Edits to a minibinder against a Phaseoleae BMT5-like domain

Target sequence: MGEKRITLYRSSDEILLVGEGDFSFSLCLARAFGTAKNMVATSLDSRASLRNKYGSALGNLTELEALGCTIVHRVDVHTMLERPHLIDRHFDYIIFNFPHAGFIARESDDYQIQLHKDLVSGFLYNAKYMLNKGGEIHITHKTTHPFSKWNIKKLAKRQG

Starting binder sequence: MYVAESEHFILIIFPRDDESPNPLERLLSALEALLPALRASGADDDDVDEIEELVERVRRAMR

Predicted starting complex, target first:
């Protein structure tokens, strides 16, 4: 009856979602499309870790899988090109919302900030090779302290 | 690359190829898709409001 797209994202697009938390973004897209057969949604976290971190994550994953989404756990952006579900794959959109390297130290510590910056740099470096012609990378990030110290615009310019 | 920025958030889009003729439309797309996910995750009302305001600002720029 109606068109199967949300904004410019279409159900026919190949979409990689990197570093999902509770998988709410992936599920919102999949519900709007009525299918997730062209979607690969990833997390650095194991399924067990997600259960502990997010009350809604397992329910979201169950629905995503029922819609046909490929779910890949423990995906490190630095090596994602080599993963079995990602090797030789190309995407129309690669989406990384709210990148976070996990905690070794407090968010304001220089070492922790450098880990986050390395994450974003590694992501951009690798994701460039995973785009279809006409494809795009989308990053959303907080700019308040201490996240402003990541200087994500500068990192992005270096990779471009 | 294309950037939409508010007081506390930034969205960056990197096209693989030369710049798109519709950069504001692409920024709007990504922001609008983010809103239901923020609500579903229980995001702070102030954060949701800020993204909604950014969406409206991008829409106005498209006119």
């Amino acid at each position: 009856m109606g068109e199967k797209r949300i904004t410019l994202y279409r159900s026919s697009d190949e979409i990689l979602l990197v570093g999902e938390g509770d998988f709410s973004f992936s599920l919102c897209l999949a519900r709007a499309f009525g299918t997730a057969k062209n979607m690969v949604a990833t997390s650095l976290d194991s399924r067990a870790s997600l259960r502990n971190k997010y009350g809604s994550a397992l329910g979201n994953l169950t629905e995503l899988e029922a819609l046909g989404c490929t779910i890949v756990h423990r995906v490190d952006v630095h090596t994602m090109l080599e993963r079995p579900h990602l090797i030789d794959r190309h995407f129309d959109y690669i989406i990384f919302n709210f990148p976070h390297a996990g905690f070794i130290a407090r968010e304001s510590d220089d070492y922790q900030i450098q880990l986050h910056k390395d994450l974003v740099s590694g992501f951009l470096y690798n994701a460039k090779y995973m785009l279809n012609k006409g494809g795009e990378i989308h990053i959303t990030h907080k700019t308040t302290h201490p996240f402003s110290k990541w200087n994500i615009k500068k990192l992005a310019k270096r990779q471009g | 690359m294309y950037v939409a920025e508010s007081e506390h958030f930034i969205l960056i889009i990197f096209p693989r190829d030369d710049e798109s003729p519709n950069p504001l439309e692409r920024l709007l797309s990504a922001l609008e898709a983010l809103l239901p996910a923020l609500r579903a995750s229980g995001a702070d009302d102030d954060d949701v409001d800020e993204i909604e305001e950014l969406v409206e600002r991008v829409r106005r720029a498209m006119r």

The target was a 25S rRNA (uridine-N(3))-methyltransferase BMT5-like domain-containing protein from Phaseoleae, possibly represented by just one domain, and the binder was a 63-residue miniprotein. All structures and outcomes here are model predictions, untested by experiment.

The site centred on the target strand running from Glu136 to Lys142. The second strand of the starting binder paired with it through backbone hydrogen bonds from Ile10, Ile12 and Phe14, and the preceding binder loop met target Thr143. On one side of this sheet, the binder's strands lay against the target helix bearing Ile152, Lys153 and Ala156. On the other, its first helix covered target Leu8, Tyr9, Ser24, Phe25 and Phe98. Every edit below was made in the binder, and each trial was compared with the parent, the best design up to that point.

Trial 1. Leu11→Thr, Ala37→Gly and Ala40→Lys together were predicted to be neutral. In the strand, Thr11 hydrogen-bonded to target Thr140, which leucine had only grazed. In the helix, Gly37 gave up most of alanine's packing against target Ser24 and Phe25. Lys40 reached target Ser24, Leu27 and Cys28 and hydrogen-bonded to Asn60, but brought its positive charge near Arg31. Gains and losses may have cancelled, and the parent was kept.

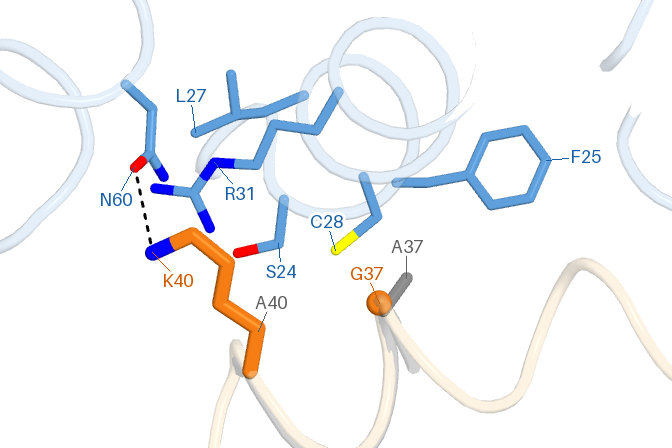
Ala40→Lys and Ala37→Gly near target Ser24, Phe25, Cys28, Arg31 and Asn60, with old side chains in gray, new ones in orange and target residues in blue. These views use one predicted model apiece and draw its polar contacts as dashes; the description keeps to bonds found in a majority of the models.

Trial 2. Ala37→Ser left computed binding essentially unchanged. Serine rested against target Ser24 and Phe25 as alanine had, and its hydroxyl found no hydrogen-bond partner on the target. Either small residue apparently fitted this helix position, and alanine stayed.

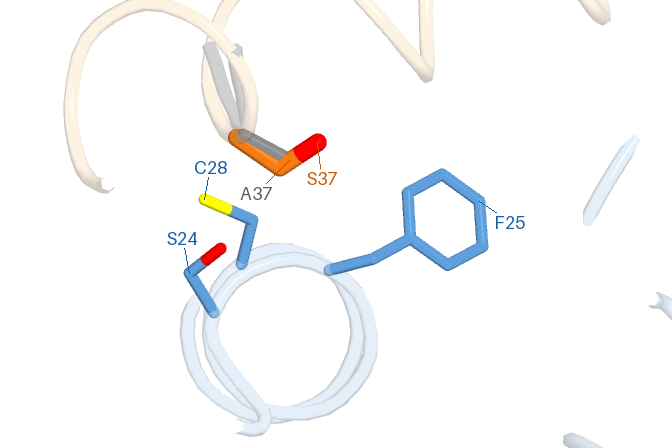
Ala37→Ser beside target Ser24, Phe25 and Cys28.

Trial 3. With Leu11→Ile, predicted affinity was about the same. Both side chains made only glancing contact with target Ile139 and Thr140. Isoleucine generally suits strands, but it added nothing to the interface here and was not adopted.

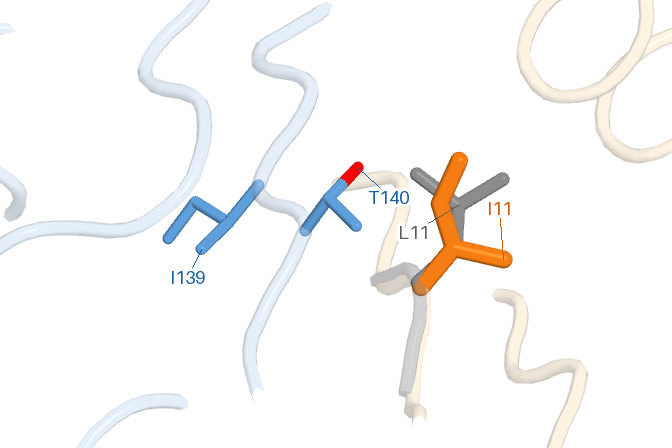
Leu11→Ile near target Ile139 and Thr140.

Trial 4. Ser29→Arg had no clear effect on computed binding. This helix position kept its backbone hydrogen bond to target Thr7 and its contact with Leu8, while the serine side chain's hydrogen bond to Thr7 gave way to packing. Further along, binder Ala37 lost contact with target Ser24. The serine hydroxyl thus seemed dispensable, but the parent stood.

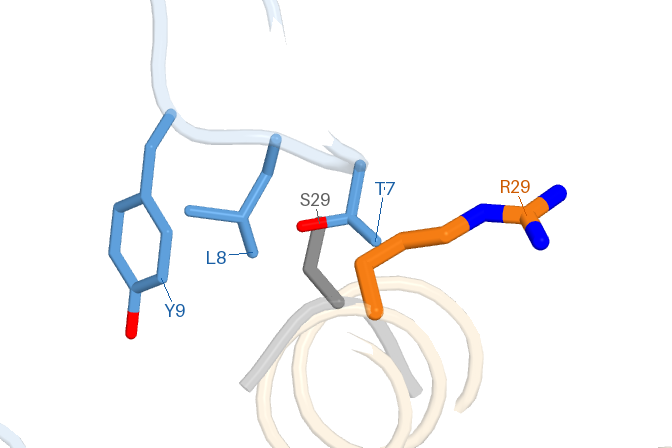
Ser29→Arg beside target Thr7, Leu8 and Tyr9.

Trial 5. Ser6→Asn was predicted to boost binding. Serine, in the loop between the binder's first two strands, had scarcely reached target Thr143, whereas Asn6 hydrogen-bonded to it through the backbone. Binder Ala37 also gained contact with target Cys28. Because the new bond came from the main chain, the benefit may have been indirect: asparagine readily adopts turn conformations and could have settled the loop against the target. This design became the parent.

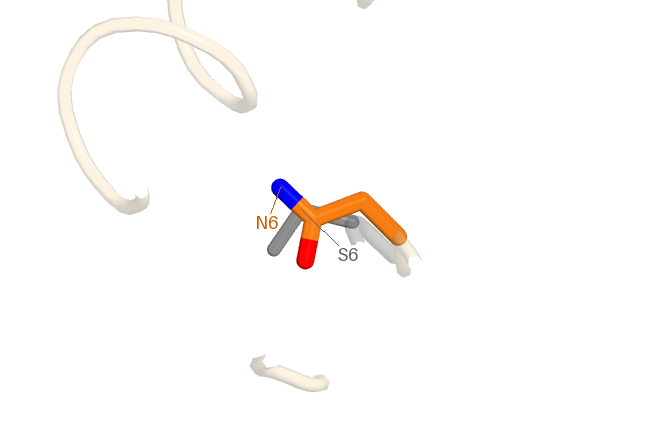
Ser6→Asn, with no target residue near enough to be drawn.

Trial 6. When Asn6→Leu, Ile10→Lys and Leu34→Trp were combined, computed binding went down sharply. The binder could no longer be placed reliably, so only the old contacts offered clues. Asn6 had bonded to target Thr143, Ile10 had nestled among His141, Thr143, Ile152 and Lys153, and Leu34 had lain against Phe25, Phe98 and Thr140. A lysine beside target Lys153, an oversized tryptophan or a disturbed turn could each have been responsible. The edits were discarded.

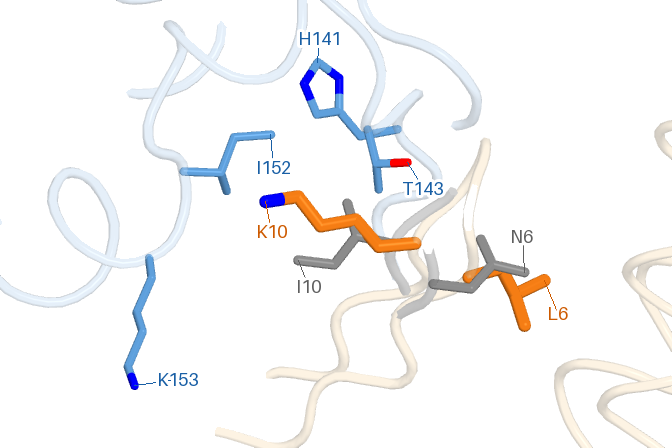
Ile10→Lys and Asn6→Leu, shown with target His141, Thr143, Ile152 and Lys153.

Trial 7. The combination of Phe9→Tyr, Ala33→Val and Leu34→Phe was predicted to be deleterious. Tyr9 preserved phenylalanine's contacts with target Phe98, Lys142 and Thr143. In the helix, Val33 added target Ile6 and Phe25 to its contact with Tyr9, and Phe34 added Asn97. However, binder Ser29 lost its backbone hydrogen bond to target Thr7, and binder Leu38 came away from Phe98. The larger side chains may have nudged the helix out of place, and the parent was retained.

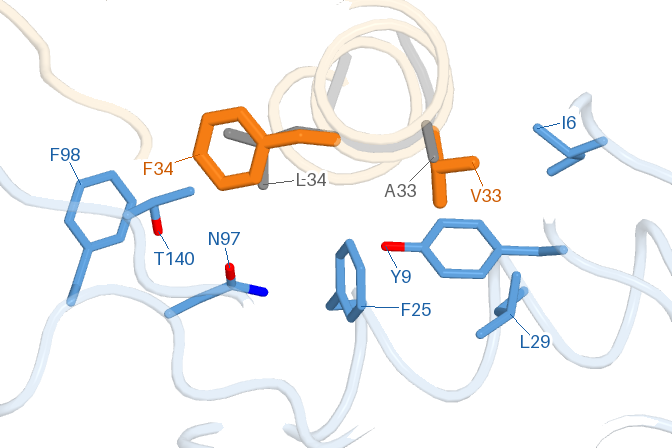
Leu34→Phe and Ala33→Val among target Ile6, Tyr9, Phe25, Asn97, Phe98 and Thr140.

Trial 8. Predicted affinity was much lower with Asn6→Gln, Ile10→Gln and Ile13→Tyr, and the design was dropped. No dependable binding arrangement emerged. The edits altered the turn, put a polar group where Ile10 had met target Ile152 and its neighbours, and enlarged a strand residue that had rested on target Glu136 and His138. As in trial 6, Asn6 and Ile10 were replaced together, which suggested that at least one mattered without showing which.

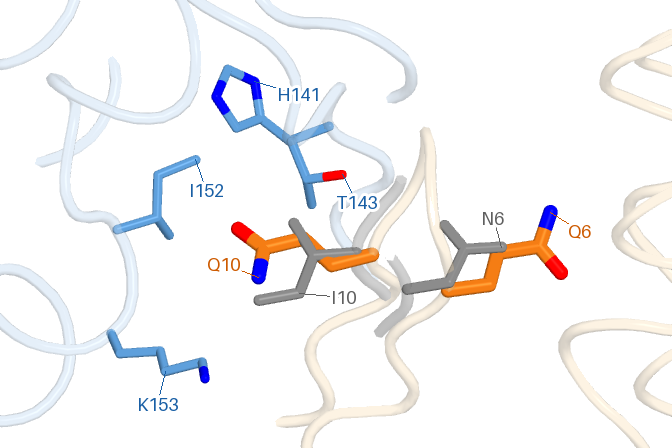
Ile10→Gln and Asn6→Gln, shown with target His141, Thr143, Ile152 and Lys153.

Trial 9. Phe9→Tyr alone was predicted to be neutral and was not carried forward. The ring still lay against target Phe98 and Lys142, the backbone still bonded to Thr143, and the added hydroxyl made no new contact. The loss in trial 7 therefore more likely involved one or both helix edits.

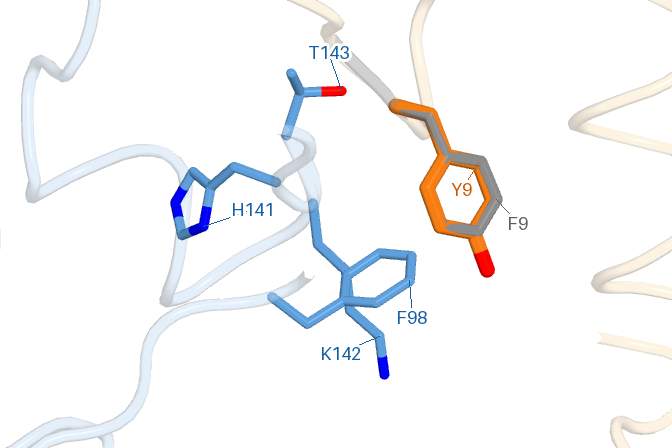
Phe9→Tyr beside target Phe98, His141, Lys142 and Thr143.

Trial 10. Computed binding held steady with His8→Asn, so the parent remained. Both residues touched target Thr144 and hydrogen-bonded to Thr143 through the backbone. Since those bonds did not use the imidazole ring, another polar loop residue could plausibly serve equally well.

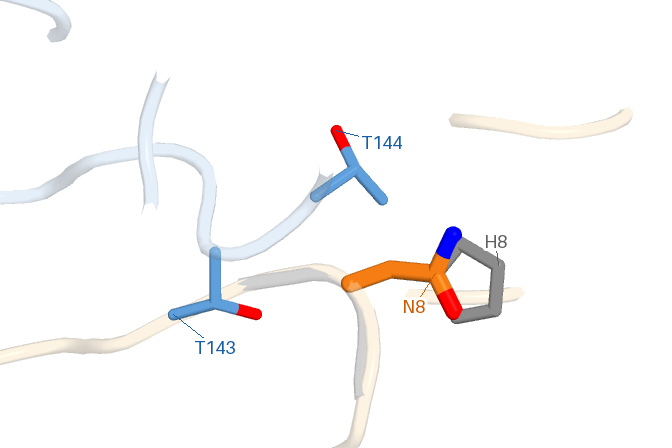
His8→Asn next to target Thr143 and Thr144.

Trial 11. Glu5→Gln, Ser29→Ile and Ala33→Tyr were predicted to diminish binding greatly. In the first strand, Gln5 reduced a salt bridge with target Lys153 to a hydrogen bond. Ile29 still touched target Leu8 but lost its hold on Thr7, including the backbone hydrogen bond. Tyr33 met only target Tyr9, as the far smaller alanine had. Lost charge pairing and crowding under the helix were both plausible causes; size at position 29 alone was less likely, since arginine had been tolerated. None of the edits was kept.

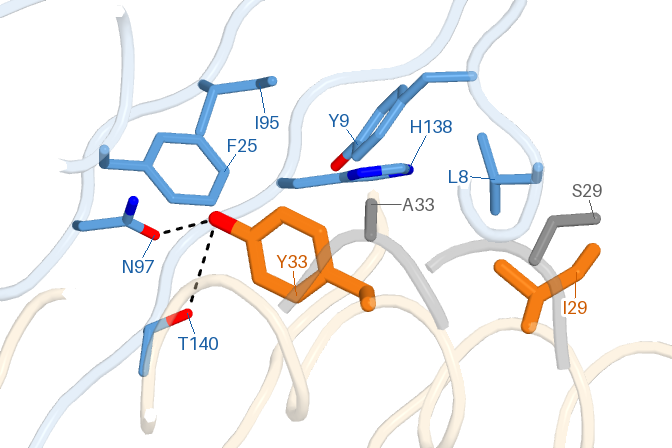
Ala33→Tyr and Ser29→Ile near target Leu8, Tyr9, Phe25 and His138, with the parent laid onto the new pose.

Trial 12. With Leu11→Ile, Phe14→Met and Ser29→Gly, computed binding went up. Ile11, like leucine, hardly engaged the target. Met14 maintained the strand's backbone bond to target Ile137 and its contact with Ala156, and exchanged packing on Ile137 for packing on Gln159. Gly29 kept the backbone bond to target Thr7 but shed serine's other contacts, and binder Leu38 left target Phe98. These contacts did not readily explain the gain. Leu11→Ile had been neutral in trial 3, so a better fit of the flexible methionine or of the glycine was likelier, though neither was isolated. All three edits passed into the new parent.

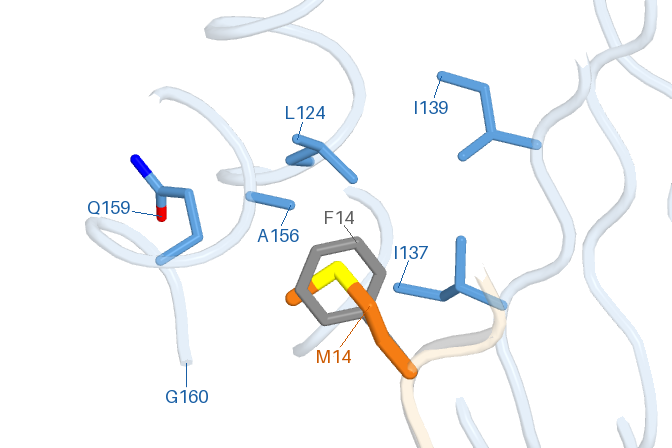
Phe14→Met among target Leu124, Ile137, Ile139, Ala156, Gln159 and Gly160.

Trial 13. His8→Asn, Ile11→Leu and Ala30→Val together made little difference to predicted affinity. Asn8 reproduced histidine's contacts, and Leu11 stayed at the fringe of the interface. In the helix, Val30 packed against target Leu8 and His138, which alanine had only brushed. Binder Pro36 gained contact with target Cys28, while binder Ala33 lost Phe25. The result again suggested that leucine and isoleucine were interchangeable at position 11, and the parent was unchanged.

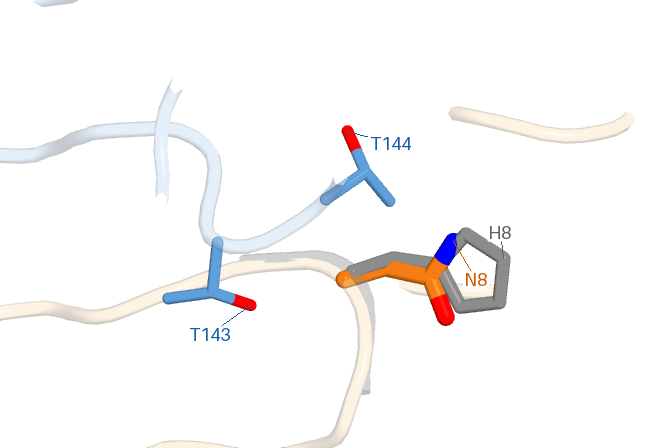
His8→Asn beside target Thr143 and Thr144.

Trial 14. Glu7→Pro, Phe9→Tyr and Ala37→Ser were predicted to be strongly deleterious and were rejected. The contacts did not show why. Pro7 and Tyr9 retained their backbone bonds to target Thr143, Ser37 added a backbone bond to Ser24, and binder Leu38 and Ser41 also gained contacts. Phe9→Tyr and Ala37→Ser had each been neutral in earlier parents, so suspicion fell on proline, whose rigid ring may have strained the turn, although it was not tested alone.

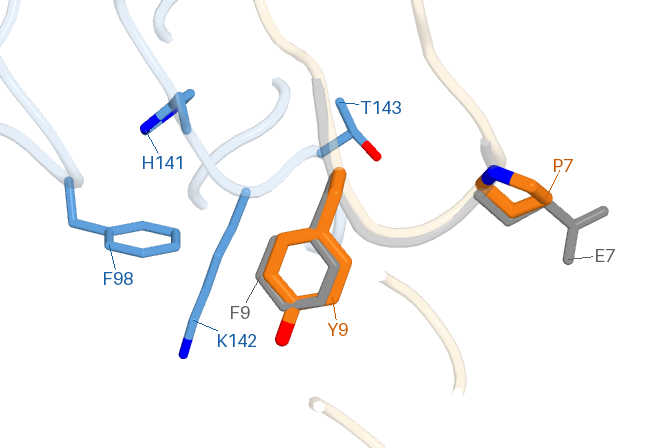
Phe9→Tyr and Glu7→Pro near target Phe98, His141, Lys142 and Thr143.

Trial 15. His8→Asn by itself was again predicted to be neutral. The backbone bonds to target Thr143 and the contact with Thr144 persisted, supporting the view that this position contributed mainly through its main chain. Histidine was retained.

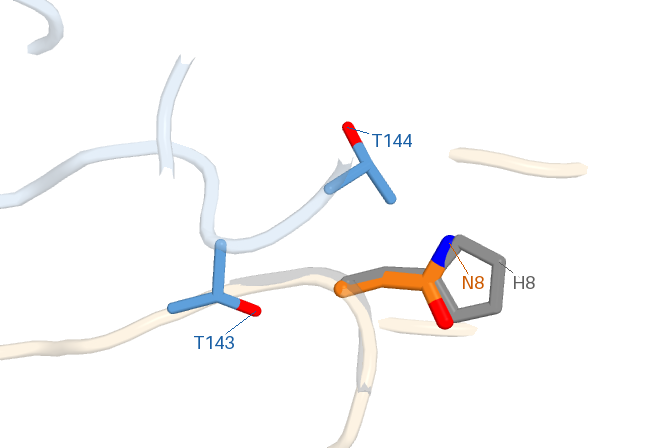
His8→Asn with target Thr143 and Thr144.

Trial 16. After Ala30→Val, computed binding stayed about level. Valine made firmer contact than alanine with target Leu8 and His138, but binder Ile12 lost contact with target Lys153 and binder Leu34 with Phe98. The local gain may have been offset by small shifts elsewhere, and the edit was not adopted.

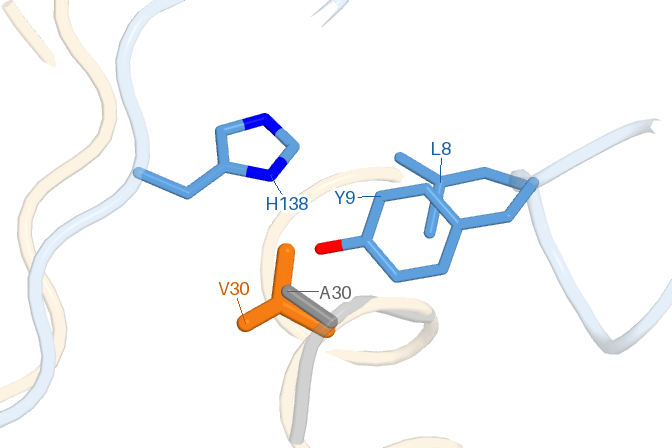
Ala30→Val near target Leu8, Tyr9 and His138.

The best design overall came from trial 12 and carried Ser6→Asn, Leu11→Ile, Phe14→Met and Ser29→Gly. Its interface was modelled with confidence, and its predicted affinity was higher than that of the starting binder.

Final binder sequence: MYVAENEHFIIIIMPRDDESPNPLERLLGALEALLPALRASGADDDDVDEIEELVERVRRAMR

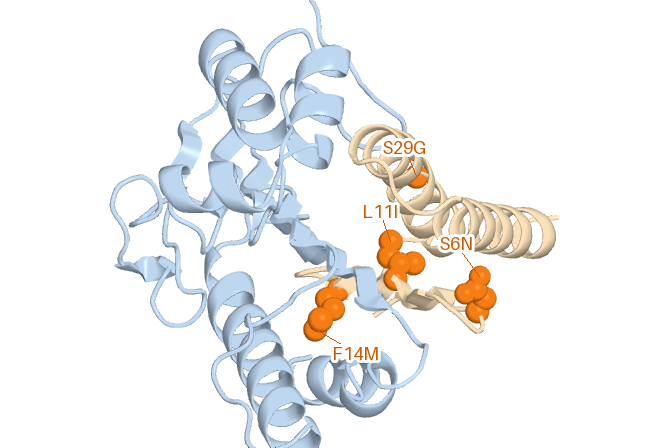
The whole final complex, with the target in pale blue, the binder in pale orange and the side chains that differ from the start as orange spheres.

The predictions favored a binder that extended the target's sheet, with backbone bonds from positions 10, 12 and 14 to target His141, Ile139 and Ile137. Nonpolar side chains there, Ile10, Ile12 and Met14, faced the target helix from Ile152 to Gln159. Binder positions 6 to 9 held target Thr143 through their backbone, with asparagine preferred to serine at 6, histidine or asparagine at 8, and phenylalanine or tyrosine at 9 against target Phe98. The best design also kept salt bridges from binder Glu5 to target Lys153 and from binder Arg26 to target Glu136, along with binder Arg16 and Asp17 on the target loop from Leu131 to Gly135; of these, only Glu5 was ever edited.

Along the binder helix, the predictions favored modest side chains: glycine at 29 with its backbone bond to target Thr7, alanine at 33, leucine at 34, and alanine or serine at 37. Extra contacts at 11, 30 and 40 brought no net computed gain. The changes to avoid, each seen only in combination with others, were polar or charged residues at 10, leucine or glutamine at 6, proline at 7, loss of the charge at 5, and added bulk at 33 and 34.